Side-chain changes in a minibinder against a probable endonuclease V

Target, a probable endonuclease V from Bacillota (possibly one domain of the protein): MLVAGVVILDANSLQVVESVVIQDTVEFPYIPGLFSFRELPPLVRAFKELKTTPQLVVCDGQGIAHPRRFGLASHLGVLFDIPTIGCGKTRLLGEYKEPAHQRGAYSPLIDQGEIIGGVLRTQPNIKPIFVSIGHGISLPTACTWITKLSPKYRLPETTRQADQLVNKVSAELNRSR

Starting binder, a helical minibinder of 73 residues: MDDYFDILLYAFVFEVLSASGLSRREKARLYKRFLREMRRARTRREKLRIAERYLRRYGTPELRELFRWLRRQ

Predicted complex (target, then binder):
Amino acid sequence: MLVAGVVILDANSLQVVESVVIQDTVEFPYIPGLFSFRELPPLVRAFKELKTTPQLVVCDGQGIAHPRRFGLASHLGVLFDIPTIGCGKTRLLGEYKEPAHQRGAYSPLIDQGEIIGGVLRTQPNIKPIFVSIGHGISLPTACTWITKLSPKYRLPETTRQADQLVNKVSAELNRSR
Amino acid sequence: MDDYFDILLYAFVFEVLSASGLSRREKARLYKRFLREMRRARTRREKLRIAERYLRRYGTPELRELFRWLRRQ
Repeated sequence: MLVAGVVILDANSLQVVESVVIQDTVEFPYIPGLFSFRELPPLVRAFKELKTTPQLVVCDGQGIAHPRRFGLASHLGVLFDIPTIGCGKTRLLGEYKEPAHQRGAYSPLIDQGEIIGGVLRTQPNIKPIFVSIGHGISLPTACTWITKLSPKYRLPETTRQADQLVNKVSAELNRSR
Repeated sequence: MDDYFDILLYAFVFEVLSASGLSRREKARLYKRFLREMRRARTRREKLRIAERYLRRYGTPELRELFRWLRRQ
């Protein structure tokens, strides 16, 4: 069983405007290295249930900071023709120099001579996060947005709220067993 | 309803192109082409034929196994 959550925030107030949760009970064959195949269907179903049209998507998954340069954020962006950003606490690959300590500072994440993302300091003196473009956005613009969406915590509010929603639903499912 | 089968094919062809070794730009271009073909398709059989073309050109044995599962859905 997979649980997918999507939250819509107002970019200025950071208040939740809409949320959708999909529980997917379809048995998918497990094939190593095919993360997107299992994760994508419930996310697309969740997107299709939205009444609000999102203008920018922040994914808890990689964009071009991926061995195949085509991660989940890239997929959603191309599929829906909407700007997307991949954002996470850990990197899959690449090297970087530690970014400066001030909020909004970032350093390029580099793999095989190619810039694949940014290592972004969202909060002073707290571990940075890893940002990559998915689709329809530049890296500097993506880092600016993620900084704006992270006023208080290391992770952006989009990621935090979606995680909280999914965790709440998952906990309820475990208790009902 | 037919939406769910379409979504499975969207995810499938994405994985096929992801495994292809093509540049990111070419993967995105081909995926957009796939989406246009899907919009024009009228039947499940047509949609499966579209996806199978991408599988034949860019697929792996693992992806062929996944496609057999998809055809039974």

The site is a largely hydrophobic surface formed by target F37, L40, P41, V44, V78 and L79, together with H75 and flanked by loops bearing F28, P29, I31, L34, R68 and F70. In the starting design, binder helix 1 runs across its middle, helix 2 covers the side around target F70 and V78, and helix 4 meets the loop from target V26 to L34. All structures and outcomes here reflect how a computational model sees the interface, and none comes from an experiment. Each variant is built on, and compared with, the current lead, which at first is the starting design.

Variant 1 combines A11E and R24A. Binder A11, in helix 1, rests against target F37, L40 and P41, while binder R24, in helix 2, touches target I64. The pair is predicted to be deleterious, and the binder can no longer be placed with confidence. Burying a carboxylate among nonpolar residues is a plausible cause, although the loss of the arginine may contribute.

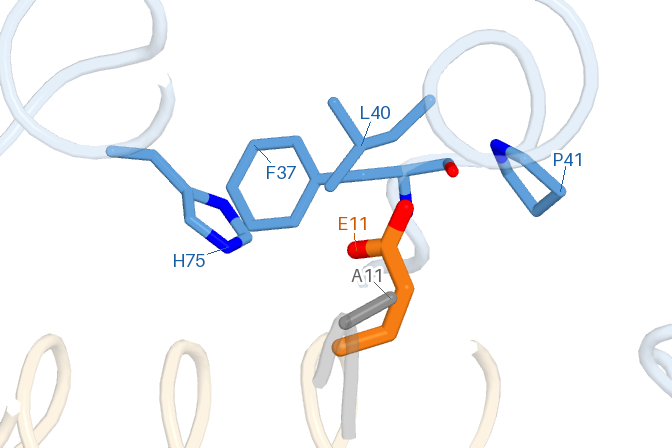
A11E beside target F37, L40, P41 and H75, with the old side chain in gray, the new one in orange and target residues in blue. Here and below, any dashes link polar atoms that lie close in one sampled model; the text goes by what most predictions agree on, which may be fewer bonds.

Variant 2 makes the single change A11F, at the same contact with target F37, L40 and P41. It is predicted to be deleterious, again without a reliable model of the complex. Phenylalanine suits these neighbors chemically, so the likely problem is size: a ring may not fit where the helix lies so close to the target.

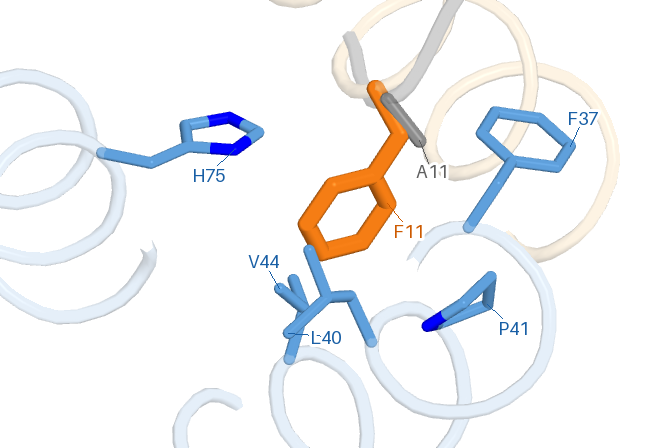
A11F with target F37, L40, P41, V44 and H75.

Variant 3 carries Y4V, K32V and W69I. Binder Y4 hydrogen-bonds to target D24 and lies against V26 and R45. Binder K32 touches target V78, and binder W69, in helix 4, covers target V26, F28, P29 and F37. The predicted effect is deleterious, and the binding mode becomes uncertain. Replacing broad aromatic rings with short branched side chains probably removes useful packing, but no one change can be singled out.

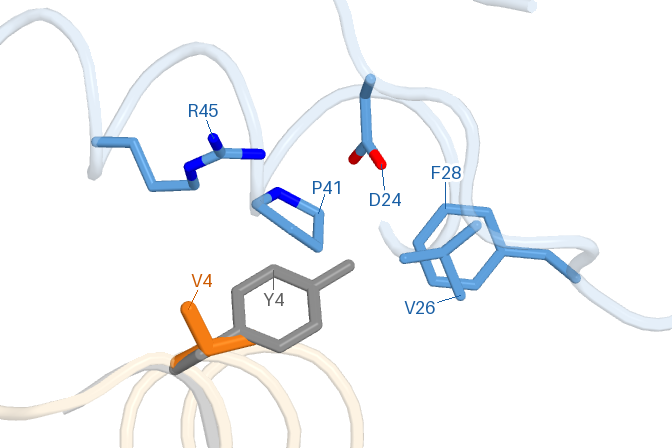
Y4V, with the variant laid onto the earlier design's pose, near target D24, V26, F28, P41 and R45.

In variant 4, the changes are Y4F, S18P and L35F. Besides the bond from binder Y4 to target D24, they involve binder S18, which grazes target R68 and F70, and binder L35, which meets target L79. Together they are predicted to be deleterious, yielding no dependable placement. Proline may disrupt helix 1, though the missing tyrosine hydroxyl or the added bulk at position 35 could also matter.

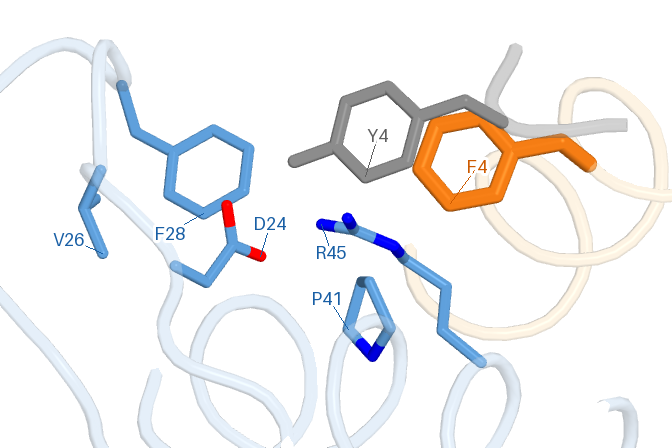
Y4F with target D24, V26, F28, P41 and R45.

Variant 5 introduces S18Y alone, where the serine only brushes target R68 and F70. This change is predicted to be neutral. The tyrosine reaches target F35, H66 and R68, hydrogen-bonding to H66 and, through its own backbone, to R68, and binder E15 gains contact with target F35. Meanwhile binder L63 loses target L34 and binder L66 loses target P29, so gains in helix 1 may be offset in helix 4. The current lead stays.

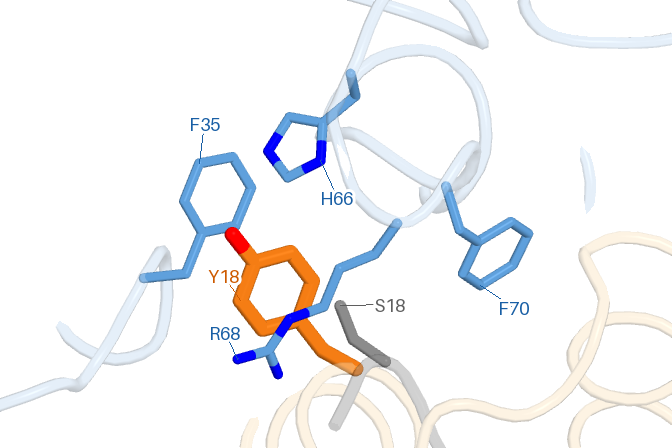
S18Y among target F35, H66, R68 and F70.

Variant 6 brings together Y10N, R24Y and K32E, at binder positions that touch target L79, I64 and V78, respectively. The combination is predicted to be neutral and is not kept. Binder N10 retains only a faint contact with target H75 and L79, whereas binder Y24 lies against target I64 and F70 and hydrogen-bonds to H135 and the G134 backbone. These effects may cancel. Binder E32 still touches target V78, suggesting that charge matters little there.

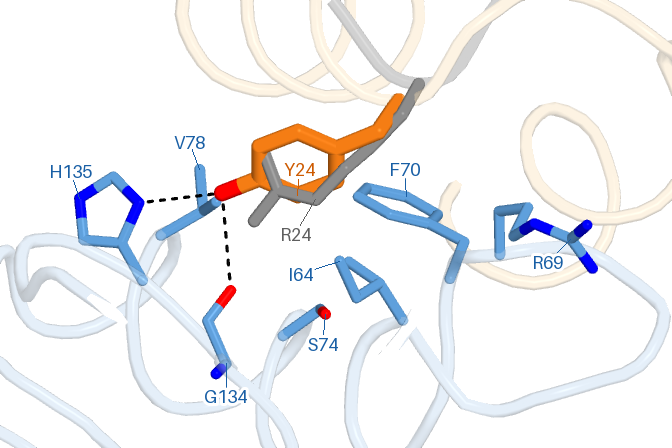
R24Y with target I64, F70, G134 and H135 among the surrounding residues.

Variant 7 pairs A11W, facing target F37, L40 and P41, with A19G, where the alanine is in marginal contact with target R68. A deleterious effect is predicted, with no trustworthy arrangement of the two proteins. Tryptophan probably overfills the space, as phenylalanine seems to, and glycine may also loosen the helix.

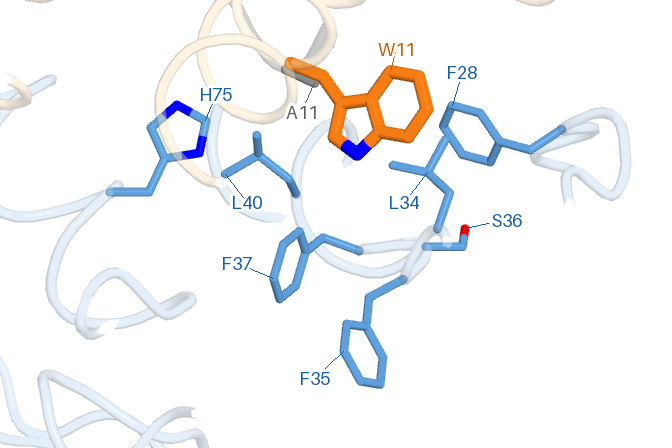
A11W with nearby target residues including F37, L40 and H75.

Variant 8 is L35T, which shortens a helix 2 side chain resting on target L79. The prediction is neutral, and the current lead is unchanged. The threonine makes no steady target contact. Binder Y31 trades target L79 for F70, binder K27 and K32 lose their packing with target F70 and V78, and binder R24 gains a salt bridge to target E114. Helix 2 appears able to resettle at little net cost.

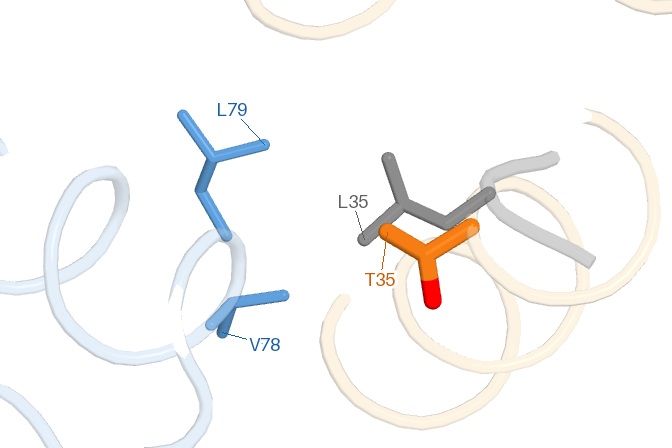
L35T beside target V78 and L79.

Variant 9 combines L8F and A11V. Binder L8 touches target F28 and P41, next to the contact of binder A11 with target F37, L40 and P41. The pair is predicted to be neutral and is set aside. Both new residues keep these partners, and the valine also reaches target H75. Binder Y4 and I7 add contacts with target D24 and R45, but binder E15 loses target F37 and binder W69 loses target V26. Valine seems to fit in this setting, at the price of some readjustment.

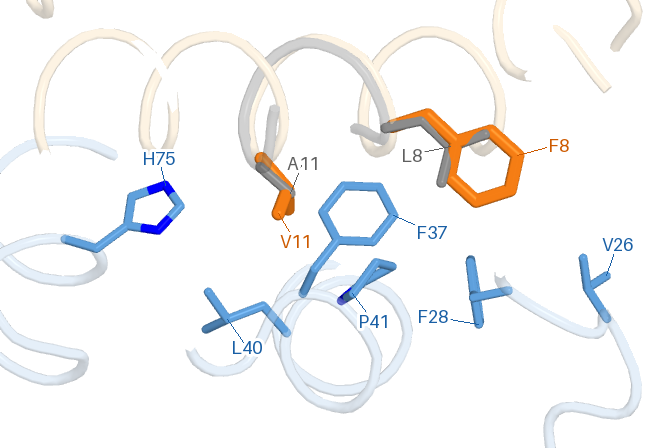
L8F and A11V with target V26, F28, F37, L40, P41 and H75.

Variant 10 contains Y4R, A19L and K27R. Binder Y4 engages target D24, V26 and R45, and binder A19 skims target R68. Binder K27 touches target F70 and hydrogen-bonds to the R68 backbone. The set is predicted to be deleterious, leaving the binder's position unresolved. An arginine at position 4 could be repelled by target R45, but the changes are not separated.

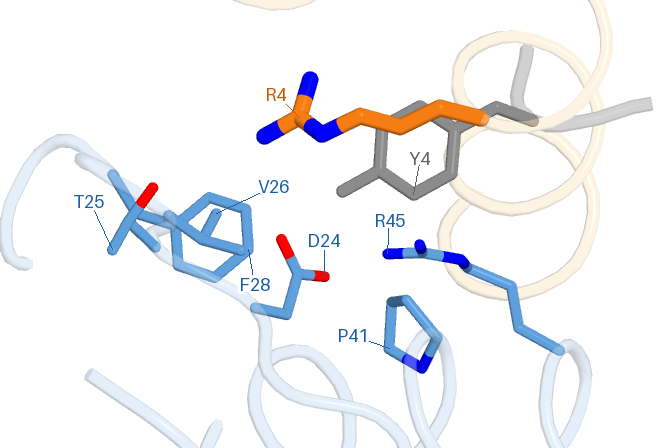
Y4R near target D24, V26, F28, P41 and R45.

Variant 11 makes the change K32I, where the lysine lies against target V78. It is predicted to be neutral, so the lysine stays. Isoleucine keeps the same contact, as glutamate does, which suggests that this position asks for little more than a few aliphatic carbons.

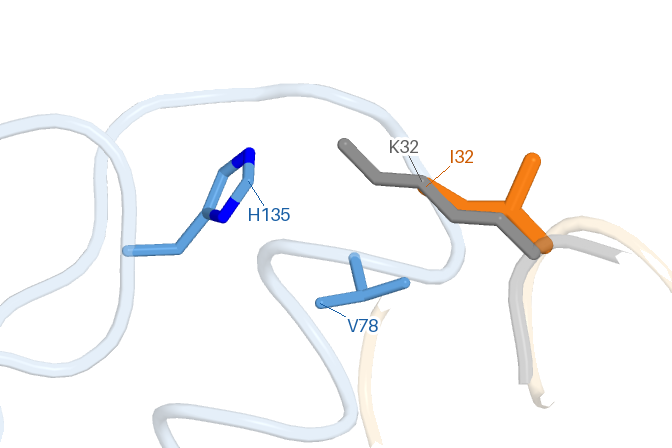
K32I with target V78 and H135.

Variant 12 introduces A28I in helix 2, where the alanine only just reaches target F70 and V78. The change is predicted to be beneficial, and this variant becomes the current lead. Isoleucine sits firmly against both target residues, probably filling a hydrophobic gap that a methyl group leaves open.

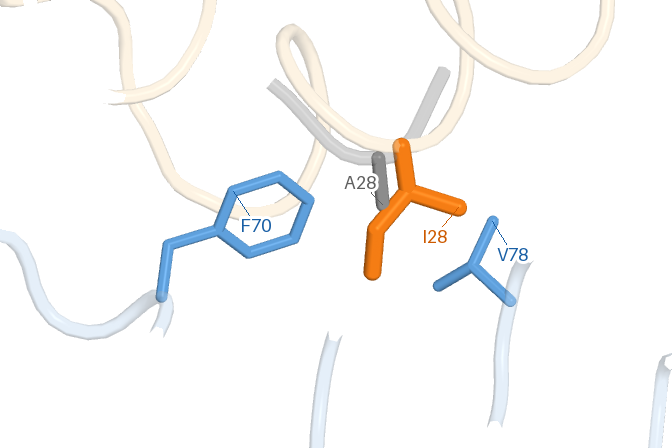
A28I beside target F70 and V78.

Variant 13 adds Y10W, F14G and R64F. Binder Y10 touches target L79, binder F14 lies against target F70 and H75, and binder R64 has no steady partner on the target. The combination is predicted to be strongly beneficial, and all three changes pass into the current lead. Binder W10 spans target V44 and L79 and forms a backbone hydrogen bond to target H75, while binder G14 hardly reaches the old partners. Binder F12 gains target F37, and binder I28 loses target F70 but keeps V78. Removing the ring at position 14 may let helix 1 settle closer as the tryptophan covers more nonpolar surface, though neither change is isolated. Binder F64 remains off the interface, so contacts do not explain any part it plays.

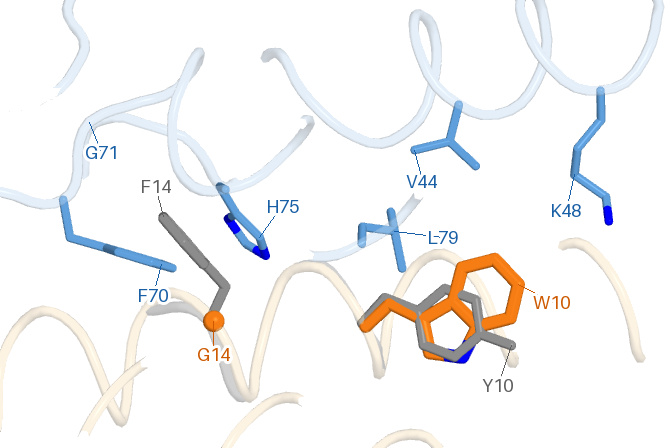
Y10W and F14G with target V44, K48, F70, G71, H75 and L79.

Variant 14 pairs A11V, at target F37, L40 and P41, with L35A, at target L79. Here the predicted effect is strongly deleterious. The valine keeps its neighbors, but binder A35 loses steady contact. Although binder L63 gains target L34, binder W10 loses target V44 and its bond to H75, and binder F12 loses target F37. Valine at 11 and a shorter residue at 35 each appear in earlier neutral variants, so the remodeled interface may be less forgiving, or the two changes may compound each other.

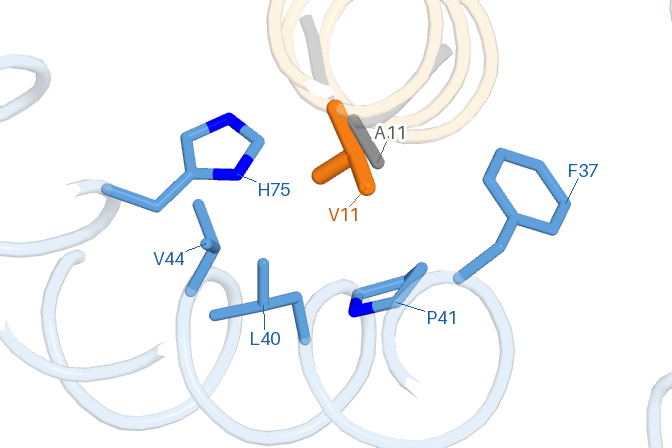
A11V with target F37, L40, P41, V44 and H75.

Variant 15 carries Y31D and W69Y. Binder Y31 hydrogen-bonds to target H75 and lies across H75, V78 and L79, while binder W69 covers target V26, F28, P29 and F37. The pair is predicted to be strongly deleterious, and no convincing complex emerges. Aspartate puts a charge against a nonpolar patch and tyrosine offers less surface than tryptophan, so either or both could be responsible.

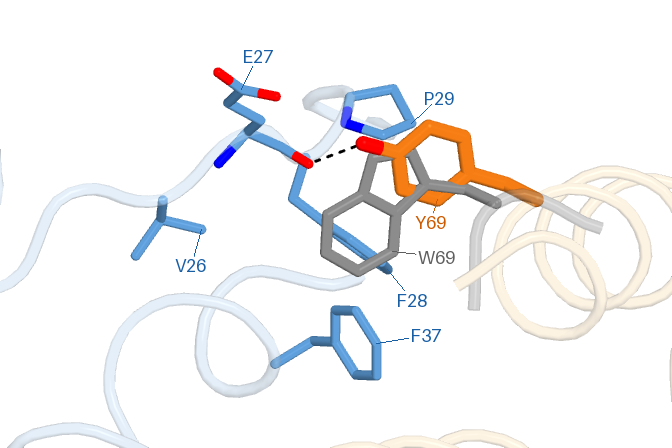
W69Y beside target V26, E27, F28, P29 and F37.

Variant 16 combines E15L and A19F. In the current lead, binder E15 touches target L34, forms a salt bridge with R68, and hydrogen-bonds to S36 and the backbone from F35 to F37. Binder A19 lightly brushes target R68. The changes are predicted to be beneficial, and both enter the current lead. Binder L15 rests on target L34 and F37, and binder F19 on target L34 and R68. Binder S18 now hydrogen-bonds to target R68, and binder L8 and E62 gain target F37 and L34, while binder F12 and K27 lose target F37 and F70. A hydrophobic cluster around target L34 apparently outweighs the polar network it replaces, perhaps because burying glutamate costs it its water.

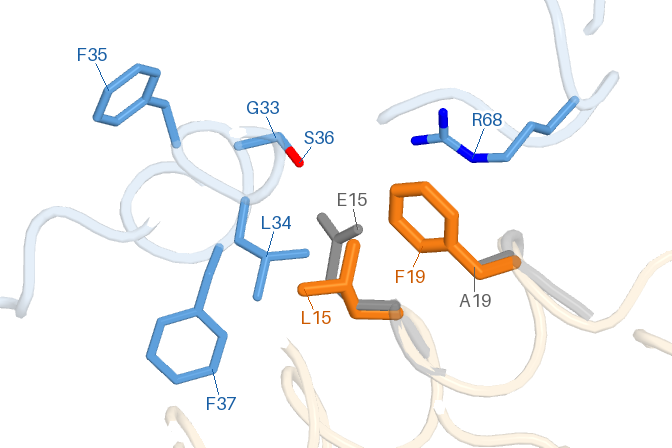
E15L and A19F with target G33, L34, F35, S36, F37 and R68.

Variant 17 makes the changes A11Q, against target F37, L40 and P41, and K27I, where the lysine hydrogen-bonds to the target R68 backbone. A strongly deleterious effect is predicted. The glutamine keeps the alanine's partners and bonds to the target F37 backbone, while the isoleucine exchanges the lysine's hydrogen bond for contact with target F70. Binder D3 gains a salt bridge to target K48, but binder L8 loses target F37 and P41. The longer residue at 11 may wedge helix 1 outward, and the lost lysine bond may add to the cost.

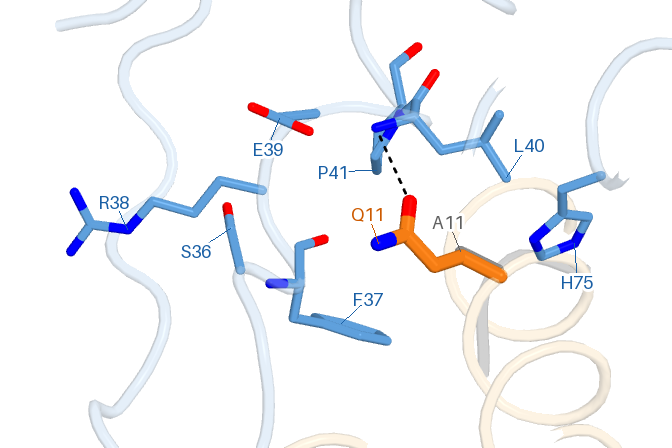
A11Q with target residues including F37, L40, P41 and H75.

Variant 18 is L15V, at a leucine that bridges target L34 and F37. It is predicted to be deleterious, and the leucine is retained. Valine reaches only target F37. Binder L8 also loses target F37, and binder E62 loses target I31 and L34. The position seems to need leucine's reach as well as its hydrophobicity, and valine's weaker preference for helices may contribute.

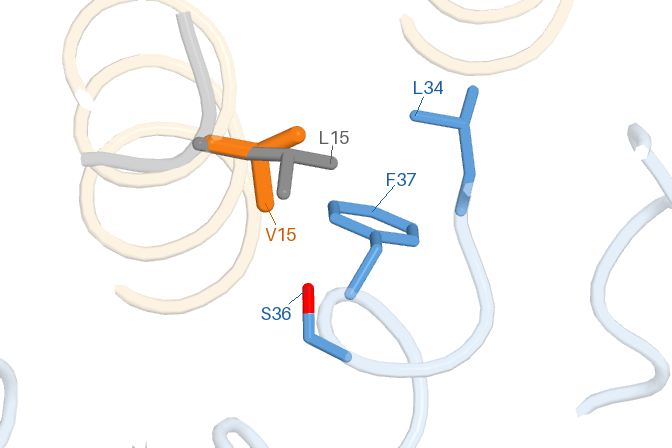
L15V beside target L34, S36 and F37.

The best design overall is variant 16, which carries Y10W, F14G, E15L, A19F, A28I and R64F. Its predicted interface is confident and much improved over the start.

Final binder: MDDYFDILLWAFVGLVLSFSGLSRREKIRLYKRFLREMRRARTRREKLRIAERYLRRYGTPELFELFRWLRRQ

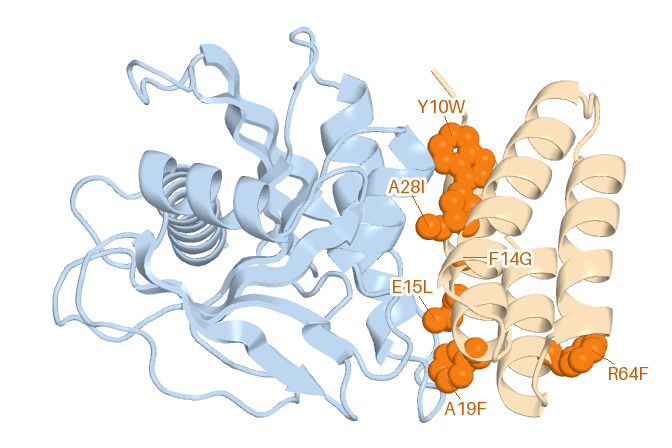
The whole final complex, with the target in pale blue, the binder in pale orange and side chains that differ from the start as orange spheres.

The predictions favor a binder whose helix 1 lies close to target F37, L40 and P41, with alanine at position 11 and aliphatic residues at 7 and 8. They favor tryptophan at 10, over target V44 and L79, together with glycine at 14, although these come as a set with F64. Leucine at 15 and phenylalanine at 19 cover target L34, and isoleucine at 28 fills the space by target V78. Binder Y4, Y31 and W69 make broad aromatic contacts, binder L66 lines the target loop from P29 to L34, and binder K27 bonds to the target R68 backbone. All are worth keeping, though none is tested alone, whereas position 32 accepts varied side chains. The predictions argue against large or polar residues at 11, where even valine is risky, against shortening L15 to valine, and probably against proline in helix 1 or a charge at 31. Overall, they reward well-fitted nonpolar packing more consistently than added hydrogen bonds or salt bridges.